Scientist: The target is the flagellar FliJ protein from Puniceispirillum: MGKDKTIYDKLALKEKMLMMQKARGMKTLQEELTRVTSIKDQLKAIVDDTAIKKGETSVRELRSSNWYSAQIHEQLVTVENRTDFLSEEVGTQKKHIAEALHRHNRSLEKADERRRVLREEREEKAASDVPRINRPLADR

The starting minibinder is: SKKKIDLKEIDEILDYLKKGDVEKAMEKLEEMVKEYLTPEQQEAVKKYKKYLESQGEDKIAPLLLIHLLMKLGENN

Backbone model:
């Protein structure tokens, strides 16, 4: 059991742990992006609800005062910048996860190759330990 | 049976916010929620306020809550 471990199995585990750490971080970022996007959509809905129609003046439209509208627009810009930043960070983490997965898979391939080589060496050594002068010639 | 929201009270909330008195603005907003909204609507506002507070959206929350109050009160 323990004799089948190679240094590449340890490397593969390390890459898997790194990938899992980055996946947890990306999940946190995606949850935040979803939350902030919801806030963005709500601010956009307010902009749509409070738009002043041409030629119309009413007490309801006074609630869309220049100050309130300016505040909503300021927050919308801020939230749009937050969503853009989070989207970029999610993309970066996806790239890092793909790179870690590639290194993990490569390490597993190396581990398999190493185990095959070691098995072949053991089989060759076992065959070499058999005395040649005592080995019968099968066809001949 | 449903009372129309007084826009002078909304302007009072906005004036508190202009002065930076978020505490007074929120107090007035909560008074209006109790005055103008049904118990079901009051619960919806309470849940949304709690959500916004848990997300640390202190600056955005009064703006969103004013809009929610007006939207719910309009549909009464």
């Amino acid at each position: 059991m323990g004799k089948d471990k190679t240094i590449y199995d340890k490397l593969a585990l390390k890459e898997k742990m790194l990938m899992m750490q980055k996946a947890r971080g990306m999940k946190t970022l995606q949850e935040e992006l979803t939350r902030v996007t919801s806030i963005k959509d709500q601010l956009k809905a307010i902009v749509d609800d409070t738009a002043i129609k041409k030629g119309e003046t009413s007490v309801r439209e006074l609630r869309s005062s220049n100050w309130y509208s300016a505040q909503i627009h300021e927050q919308l810009v801020t939230v749009e910048n937050r969503t853009d930043f989070l989207s970029e960070e999610v993309g970066t983490q996806k790239k890092h996860i793909a790179e870690a997965l590639h290194r993990h898979n490569r390490s597993l391939e190396k581990a398999d190759e190493r185990r095959r080589v070691l098995r072949e060496e053991r089989e060759e050594k076992a065959a070499s330990d058999v005395p040649r002068i005592n080995r019968p010639l099968a066809d001949r | 049976s449903k009372k129309k929201i007084d826009l002078k009270e909304i302007d009072e909330i906005l004036d508190y916010l202009k002065k930076g008195d978020v505490e007074k603005a929120m107090e007035k907003l909560e008074e209006m929620v109790k005055e103008y909204l049904t118990p079901e609507q009051q619960e919806a506002v309470k849940k949304y306020k709690k959500y916004l507070e848990s997300q640390g959206e202190d600056k955005i929350a009064p703006l969103l809550l004013i809009h929610l109050l007006m939207k719910l009160g309009e549909n009464n």

All structures and outcomes here are computed predictions, with no assay behind them. What happens with Y48K, E57T and L63A in the binder?

Colleague: They are predicted to be very harmful, leaving no reliable placement on the target. The binder's Tyr48, in helix 3, normally hydrogen-bonds to target Gln42, and its loop residue Glu57 forms salt bridges with Arg35 and Arg82. Leu63, in helix 4, nestles against the target's Tyr68, Gln71 and Ile72. Any of these could matter, and the starting design remains the current lead.

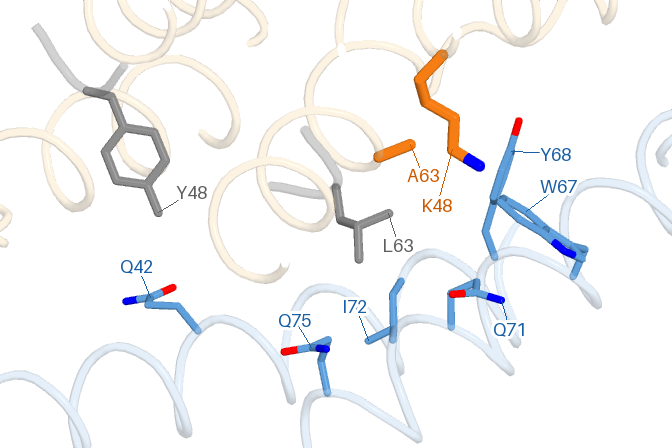
L63A and Y48K near target Gln42, Tyr68 and Ile72, with old side chains gray, new ones orange and target residues blue. The close-ups each come from a single predicted structure, whose polar contacts are dashed; the description keeps to bonds found in a majority of the models.

Scientist: What about Q55L with I66S?

Colleague: That pair is predicted to be strongly harmful, and the docking becomes uncertain. Leucine cannot make the hydrogen bond from Gln55, in helix 3, to target Arg35. In helix 4, small, polar serine probably covers target Tyr68 less well than Ile66 does.

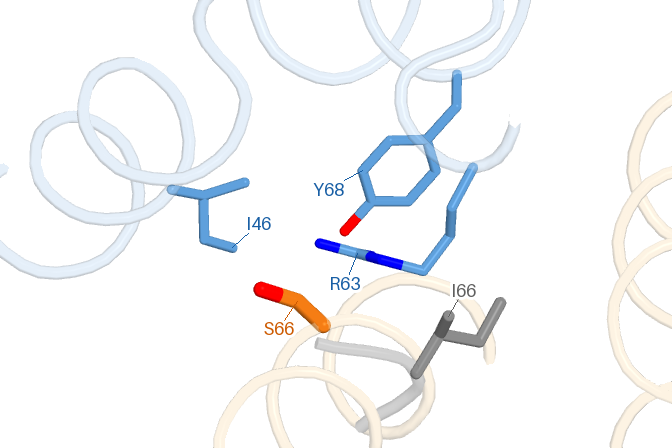
I66S, overlaid on the earlier design's pose, with target Ile46, Arg63 and Tyr68.

Scientist: And K59A with L63A?

Colleague: Again the prediction is very harmful, with no dependable complex. The binder's loop residue Lys59 only grazes target Gln75, so I suspect the shortening of Leu63, which takes away bulk beside target Tyr68 and Ile72. That substitution is not isolated, though.

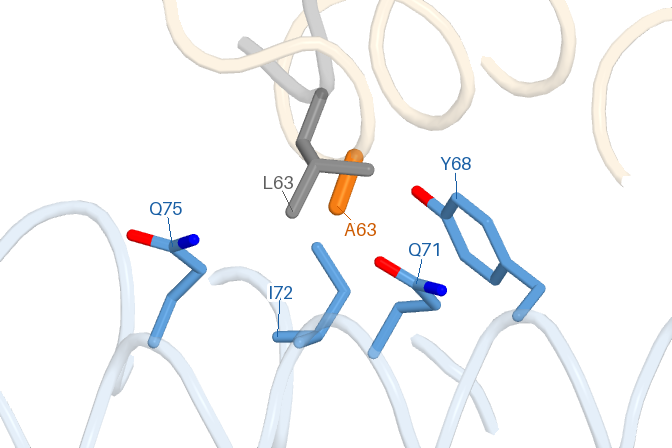
L63A with target Tyr68, Gln71, Ile72 and Gln75.

Scientist: How does a candidate with L14V, L64K and K71E fare?

Colleague: It is predicted to be severely harmful, without a trustworthy binding mode. Valine has less reach than Leu14, which extends from helix 1 to target Trp67 and Tyr68. In helix 4, L64K puts a charge near the target's hydrophobic Ile39, Leu43 and Ile46, while K71E could turn a salt bridge with target Asp49 into repulsion.

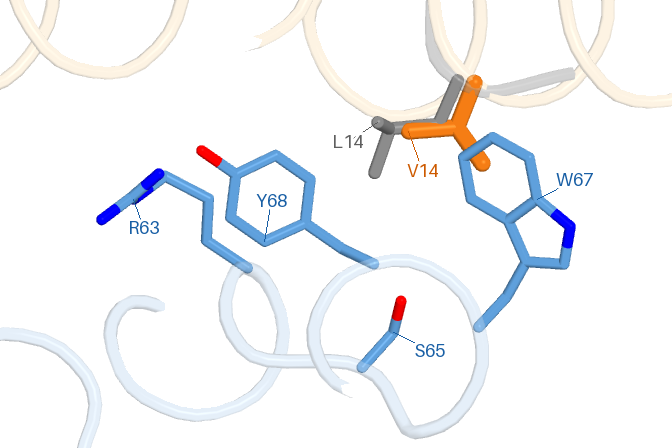
L14V, superimposed on the earlier design's pose, near target Trp67 and Tyr68.

Scientist: Suppose we combine L14Y and L63G.

Colleague: The combination is predicted to be very harmful, and no clear pose emerges. Tyrosine replaces the leucine facing target Trp67 and Tyr68 with a larger ring. Glycine removes the side chain lying against target Ile72 and tends to destabilize helices, making it the likelier cause.

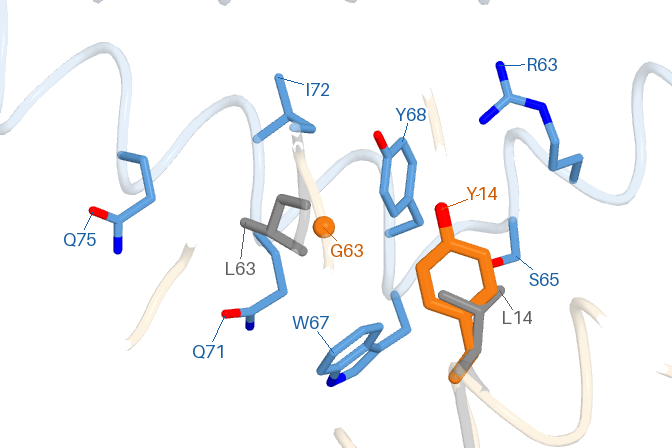
L63G and L14Y, laid onto the earlier design's pose, with target Trp67, Tyr68 and Ile72.

Scientist: What if L14Y comes with L17F?

Colleague: This is predicted to be helpful, and the candidate becomes the current lead. In helix 1, Tyr14 keeps leucine's contacts with target Trp67 and Tyr68 and adds Ser65, while Phe17 takes over against Trp67. Broad rings plausibly suit this aromatic patch, though neither can claim the credit alone. The binder's Leu63 also reaches Trp67 and its Glu57 meets Ile39, while Tyr48 and His67 lose some packing. Tyr14 can evidently be accommodated, which points to glycine as the previous candidate's problem.

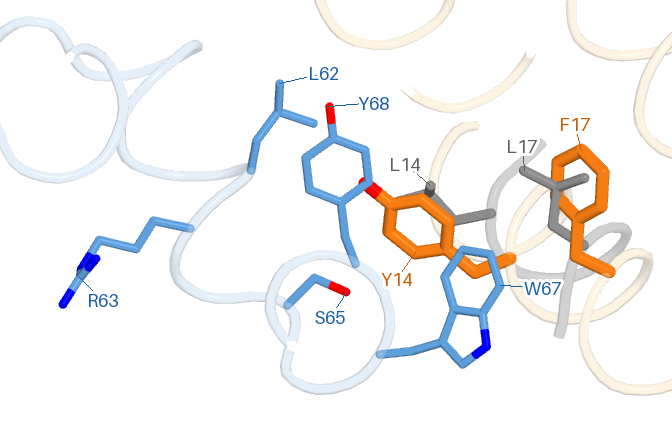
L14Y and L17F beside target Ser65, Trp67 and Tyr68.

Scientist: From there, what do I60L and L63F do?

Colleague: They are predicted to be very harmful, although the binder still docks. Both sit in helix 4. Leu60 retains target Leu43 and Gln75 but loses isoleucine's contact with Ile39. Phe63 retains target Tyr68, Gln71 and Ile72 but loses Trp67. I infer that shape matters here as well as hydrophobicity.

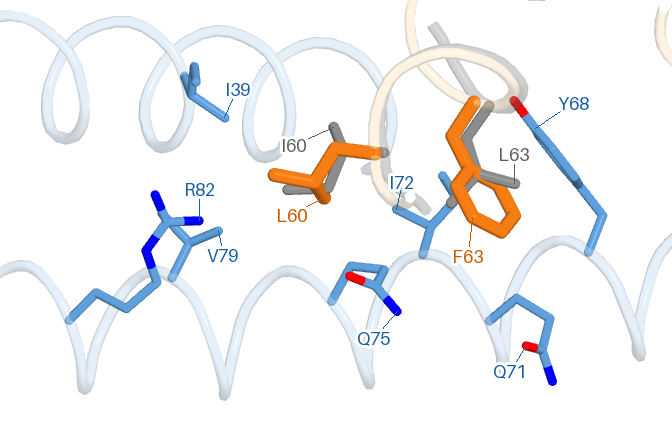
L63F and I60L with target Ile39, Tyr68, Ile72 and Gln75.

Scientist: What about shortening side chains with Q55N and E57D?

Colleague: That is predicted to be harmless, about level with the current lead, which stays. Asn55 preserves glutamine's backbone hydrogen bond and packing with target Arg35. Asp57 gives up the salt bridges to target Arg35 and Arg82 and the contact with Ile39. The binder's Tyr51 gains hydrogen bonds to target Ser38 and Gln42, perhaps compensating, so those salt bridges look dispensable in this setting.

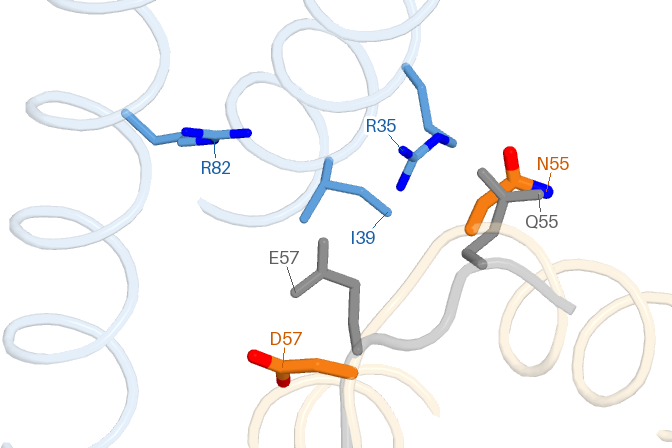
Q55N and E57D near target Arg35, Ile39 and Arg82.

Scientist: And K18Q, E57G and E74K together?

Colleague: Here the predicted effect is strongly harmful, with no settled placement. The binder's Lys18 rests on target Trp67, while its Glu74 only skims Ser58 and Val59. Glycine removes Glu57's salt bridges, but aspartate loses those too, so added loop flexibility or the other substitutions may be responsible.

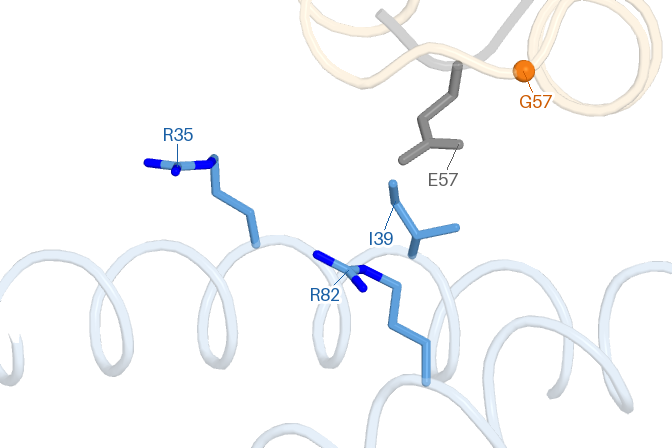
E57G with target Arg35, Ile39 and Arg82.

Scientist: How about L7Y, F17L and E35K?

Colleague: These are predicted to be harmless, bringing no real change, and are not carried forward. Tyr7, in helix 1, loses leucine's contact with target Glu61, and binder position 35, in helix 2, has no lasting contact either way. Leu17 still meets target Trp67, suggesting that a ring is optional there. The pose shifts, with the binder's Leu64 gaining Ile46 and its Leu63 leaving Trp67.

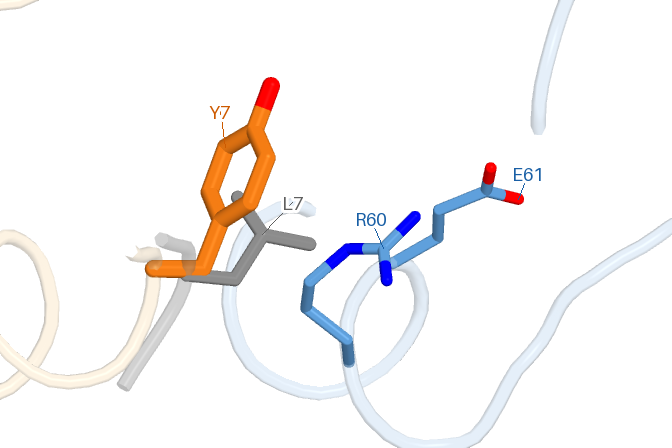
L7Y near target Arg60 and Glu61.

Scientist: What follows from L7K, F17K and E57I?

Colleague: A very harmful result is predicted, and the binder's position becomes unclear. Lysines replace the hydrophobic residues touching target Glu61 and Trp67, while isoleucine offers no charge to target Arg35 and Arg82. Since the Glu61 contact and those salt bridges can each be spared, Lys17 is a reasonable suspect.

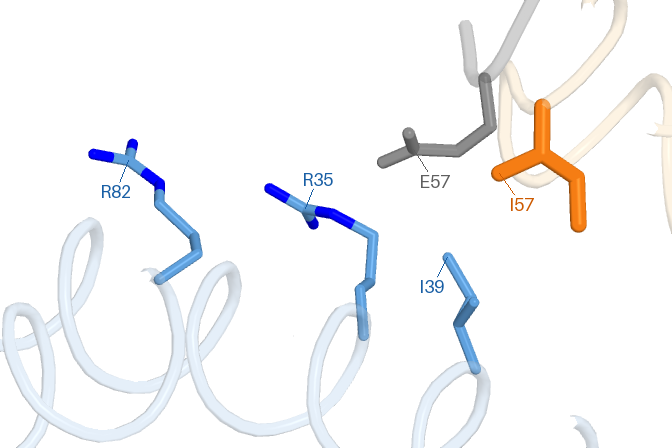
E57I beside target Arg35, Ile39 and Arg82.

Scientist: What do you expect from I60P with L64R?

Colleague: The pair is predicted to be severely harmful, yielding no credible complex. Proline could distort helix 4 where Ile60 meets target Ile39, Leu43 and Gln75. Arginine replaces a leucine lying against target Gln42, bringing charge to a largely hydrophobic stretch.

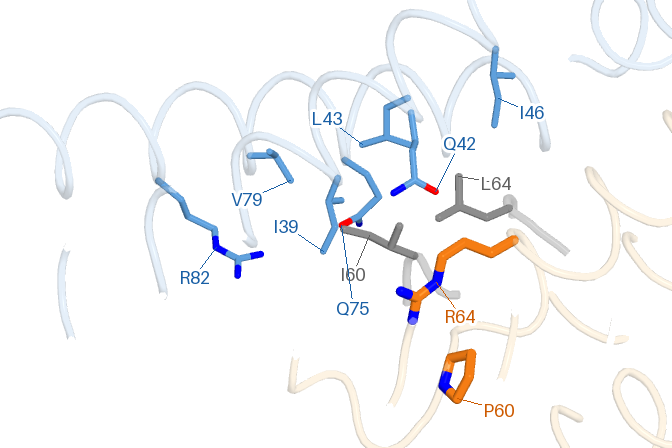
L64R and I60P, overlaid on the earlier design's pose, with target Ile39, Gln42, Leu43 and Ile46.

Scientist: And H67I with M70A, further along that helix?

Colleague: Those are predicted to be very harmful too, leaving the docking unresolved. The binder's His67 both touches target Ile46 and hydrogen-bonds to Asp49, and an isoleucine side chain cannot make that bond. Alanine probably falls short of target Leu62, which Met70 reaches.

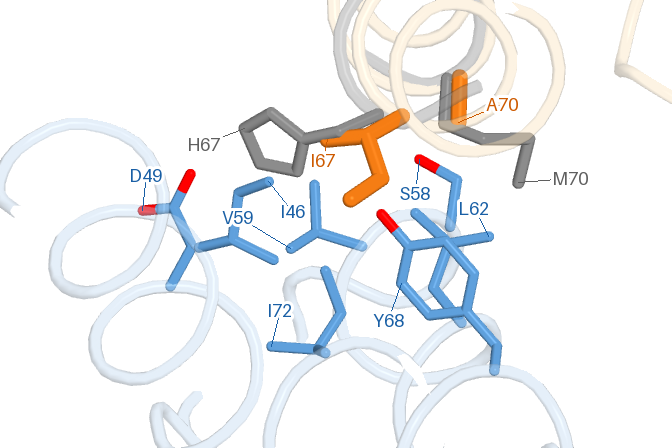
H67I and M70A, placed on the earlier design's pose, near target Ile46, Asp49 and Leu62.

Scientist: Suppose H67I comes with L7R and L63M.

Colleague: The prediction is strongly harmful, again without a reliable pose. Besides removing histidine's bond to target Asp49, this puts a positive charge where Leu7 touches target Glu61. Flexible methionine may also fit less snugly than Leu63 among target Trp67, Tyr68 and Ile72.

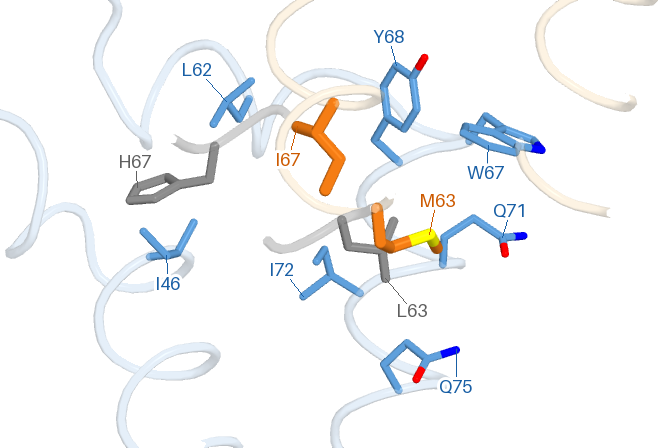
L63M and H67I with target Ile46, Trp67, Tyr68 and Ile72.

Scientist: What about Q55I and H67L?

Colleague: Together they are predicted to be very harmful, with no convincing arrangement. Polar side chains facing target Arg35 and Asp49 both turn hydrophobic. Every candidate replacing the binder's His67 fares poorly, consistent with its hydrogen bond mattering, but each carries other substitutions.

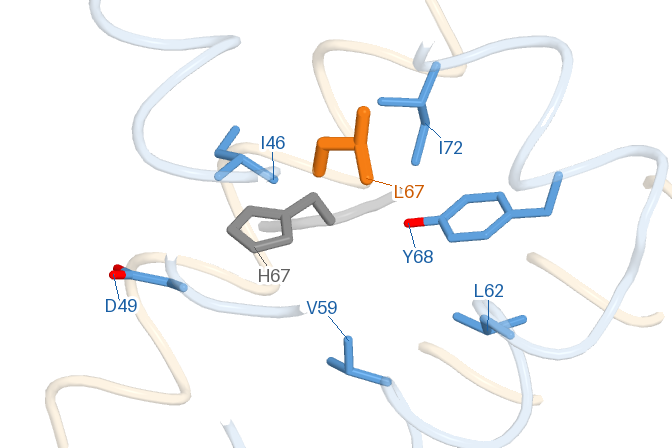
H67L near target Ile46 and Asp49.

Scientist: How do Y14L, I60A and L63I turn out?

Colleague: They are predicted to be highly harmful, and no pose can be trusted. Leu14 works in the starting design, so helix 4 is the likelier trouble. Alanine offers target Ile39 and Leu43 little surface, and isoleucine branches closer to the backbone than Leu63, possibly spoiling the fit against target Tyr68 and Ile72.

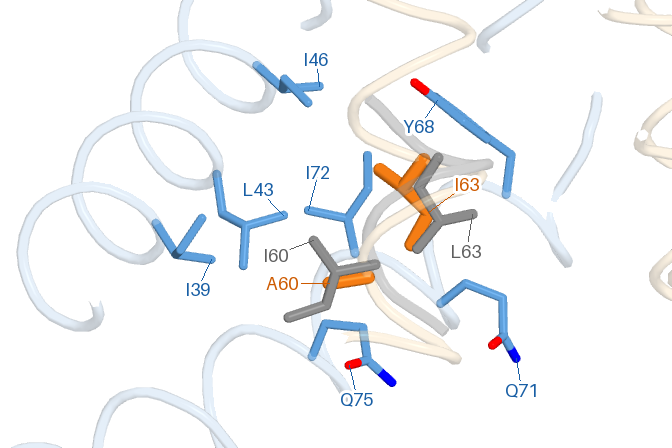
L63I and I60A with target Ile39, Leu43, Tyr68 and Ile72.

Scientist: And I5L, L7D and K18E?

Colleague: This candidate is predicted to be helpful and becomes the current lead. Binder position 5, in a loop, stays off the target. Asp7 lies against target Arg63, whereas leucine touches Glu61, and Glu18 keeps lysine's contact with target Trp67. Helix 1 now gathers around Arg63: Ile10 touches it, Asp11 forms a salt bridge with it, and Tyr14 hydrogen-bonds to its backbone. A more acidic helix may attract that arginine, though no substitution is isolated.

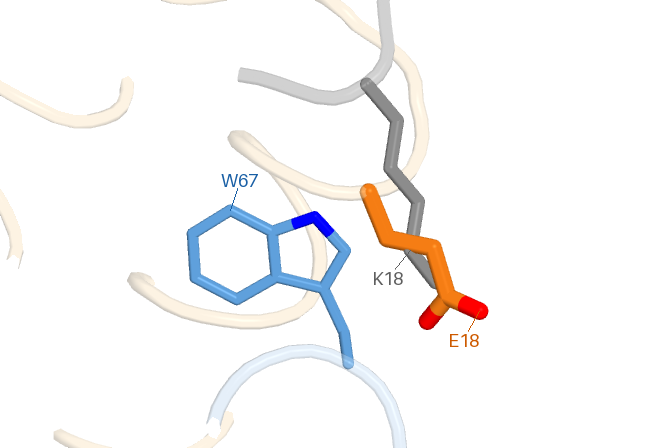
K18E beside target Trp67.

Scientist: Which design is best overall?

Colleague: That one, carrying I5L, L7D, L14Y, L17F and K18E. It is predicted to be far better than the start, with a confidently modelled interface: SKKKLDDKEIDEIYDYFEKGDVEKAMEKLEEMVKEYLTPEQQEAVKKYKKYLESQGEDKIAPLLLIHLLMKLGENN

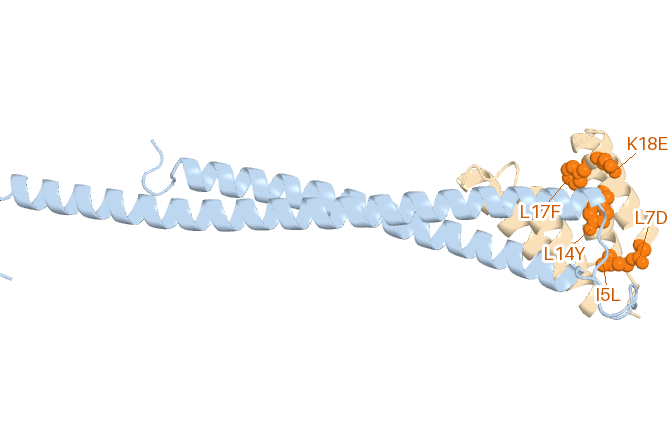
The whole final complex, with the target pale blue, the binder pale orange and side chains that differ from the start as orange spheres.

Scientist: So what does this target want from a binder?

Colleague: The predictions favor a closely fitted helix 4, with Ile60 against target Ile39 and Gln75, Leu63 among Trp67, Tyr68 and Ile72, and hydrophobic side chains at binder positions 64, 66 and 70. They also favor keeping the binder's His67 and Lys71 as partners for target Asp49.

In helix 1, they favor tyrosine at 14 and phenylalanine or leucine at 17 beside target Trp67, with acidic residues near target Arg63. Elsewhere, the binder's Tyr48 hydrogen-bonds to target Gln42, an amide at 55 suits Arg35, and position 57 tolerates either acid.

They disfavor shrinking or reshaping binder residues 60 and 63, putting glycine or proline in helix 4, adding positive charge at 17 or 64, and making 55 or 67 hydrophobic. Because these substitutions all come in groups, each preference remains an inference.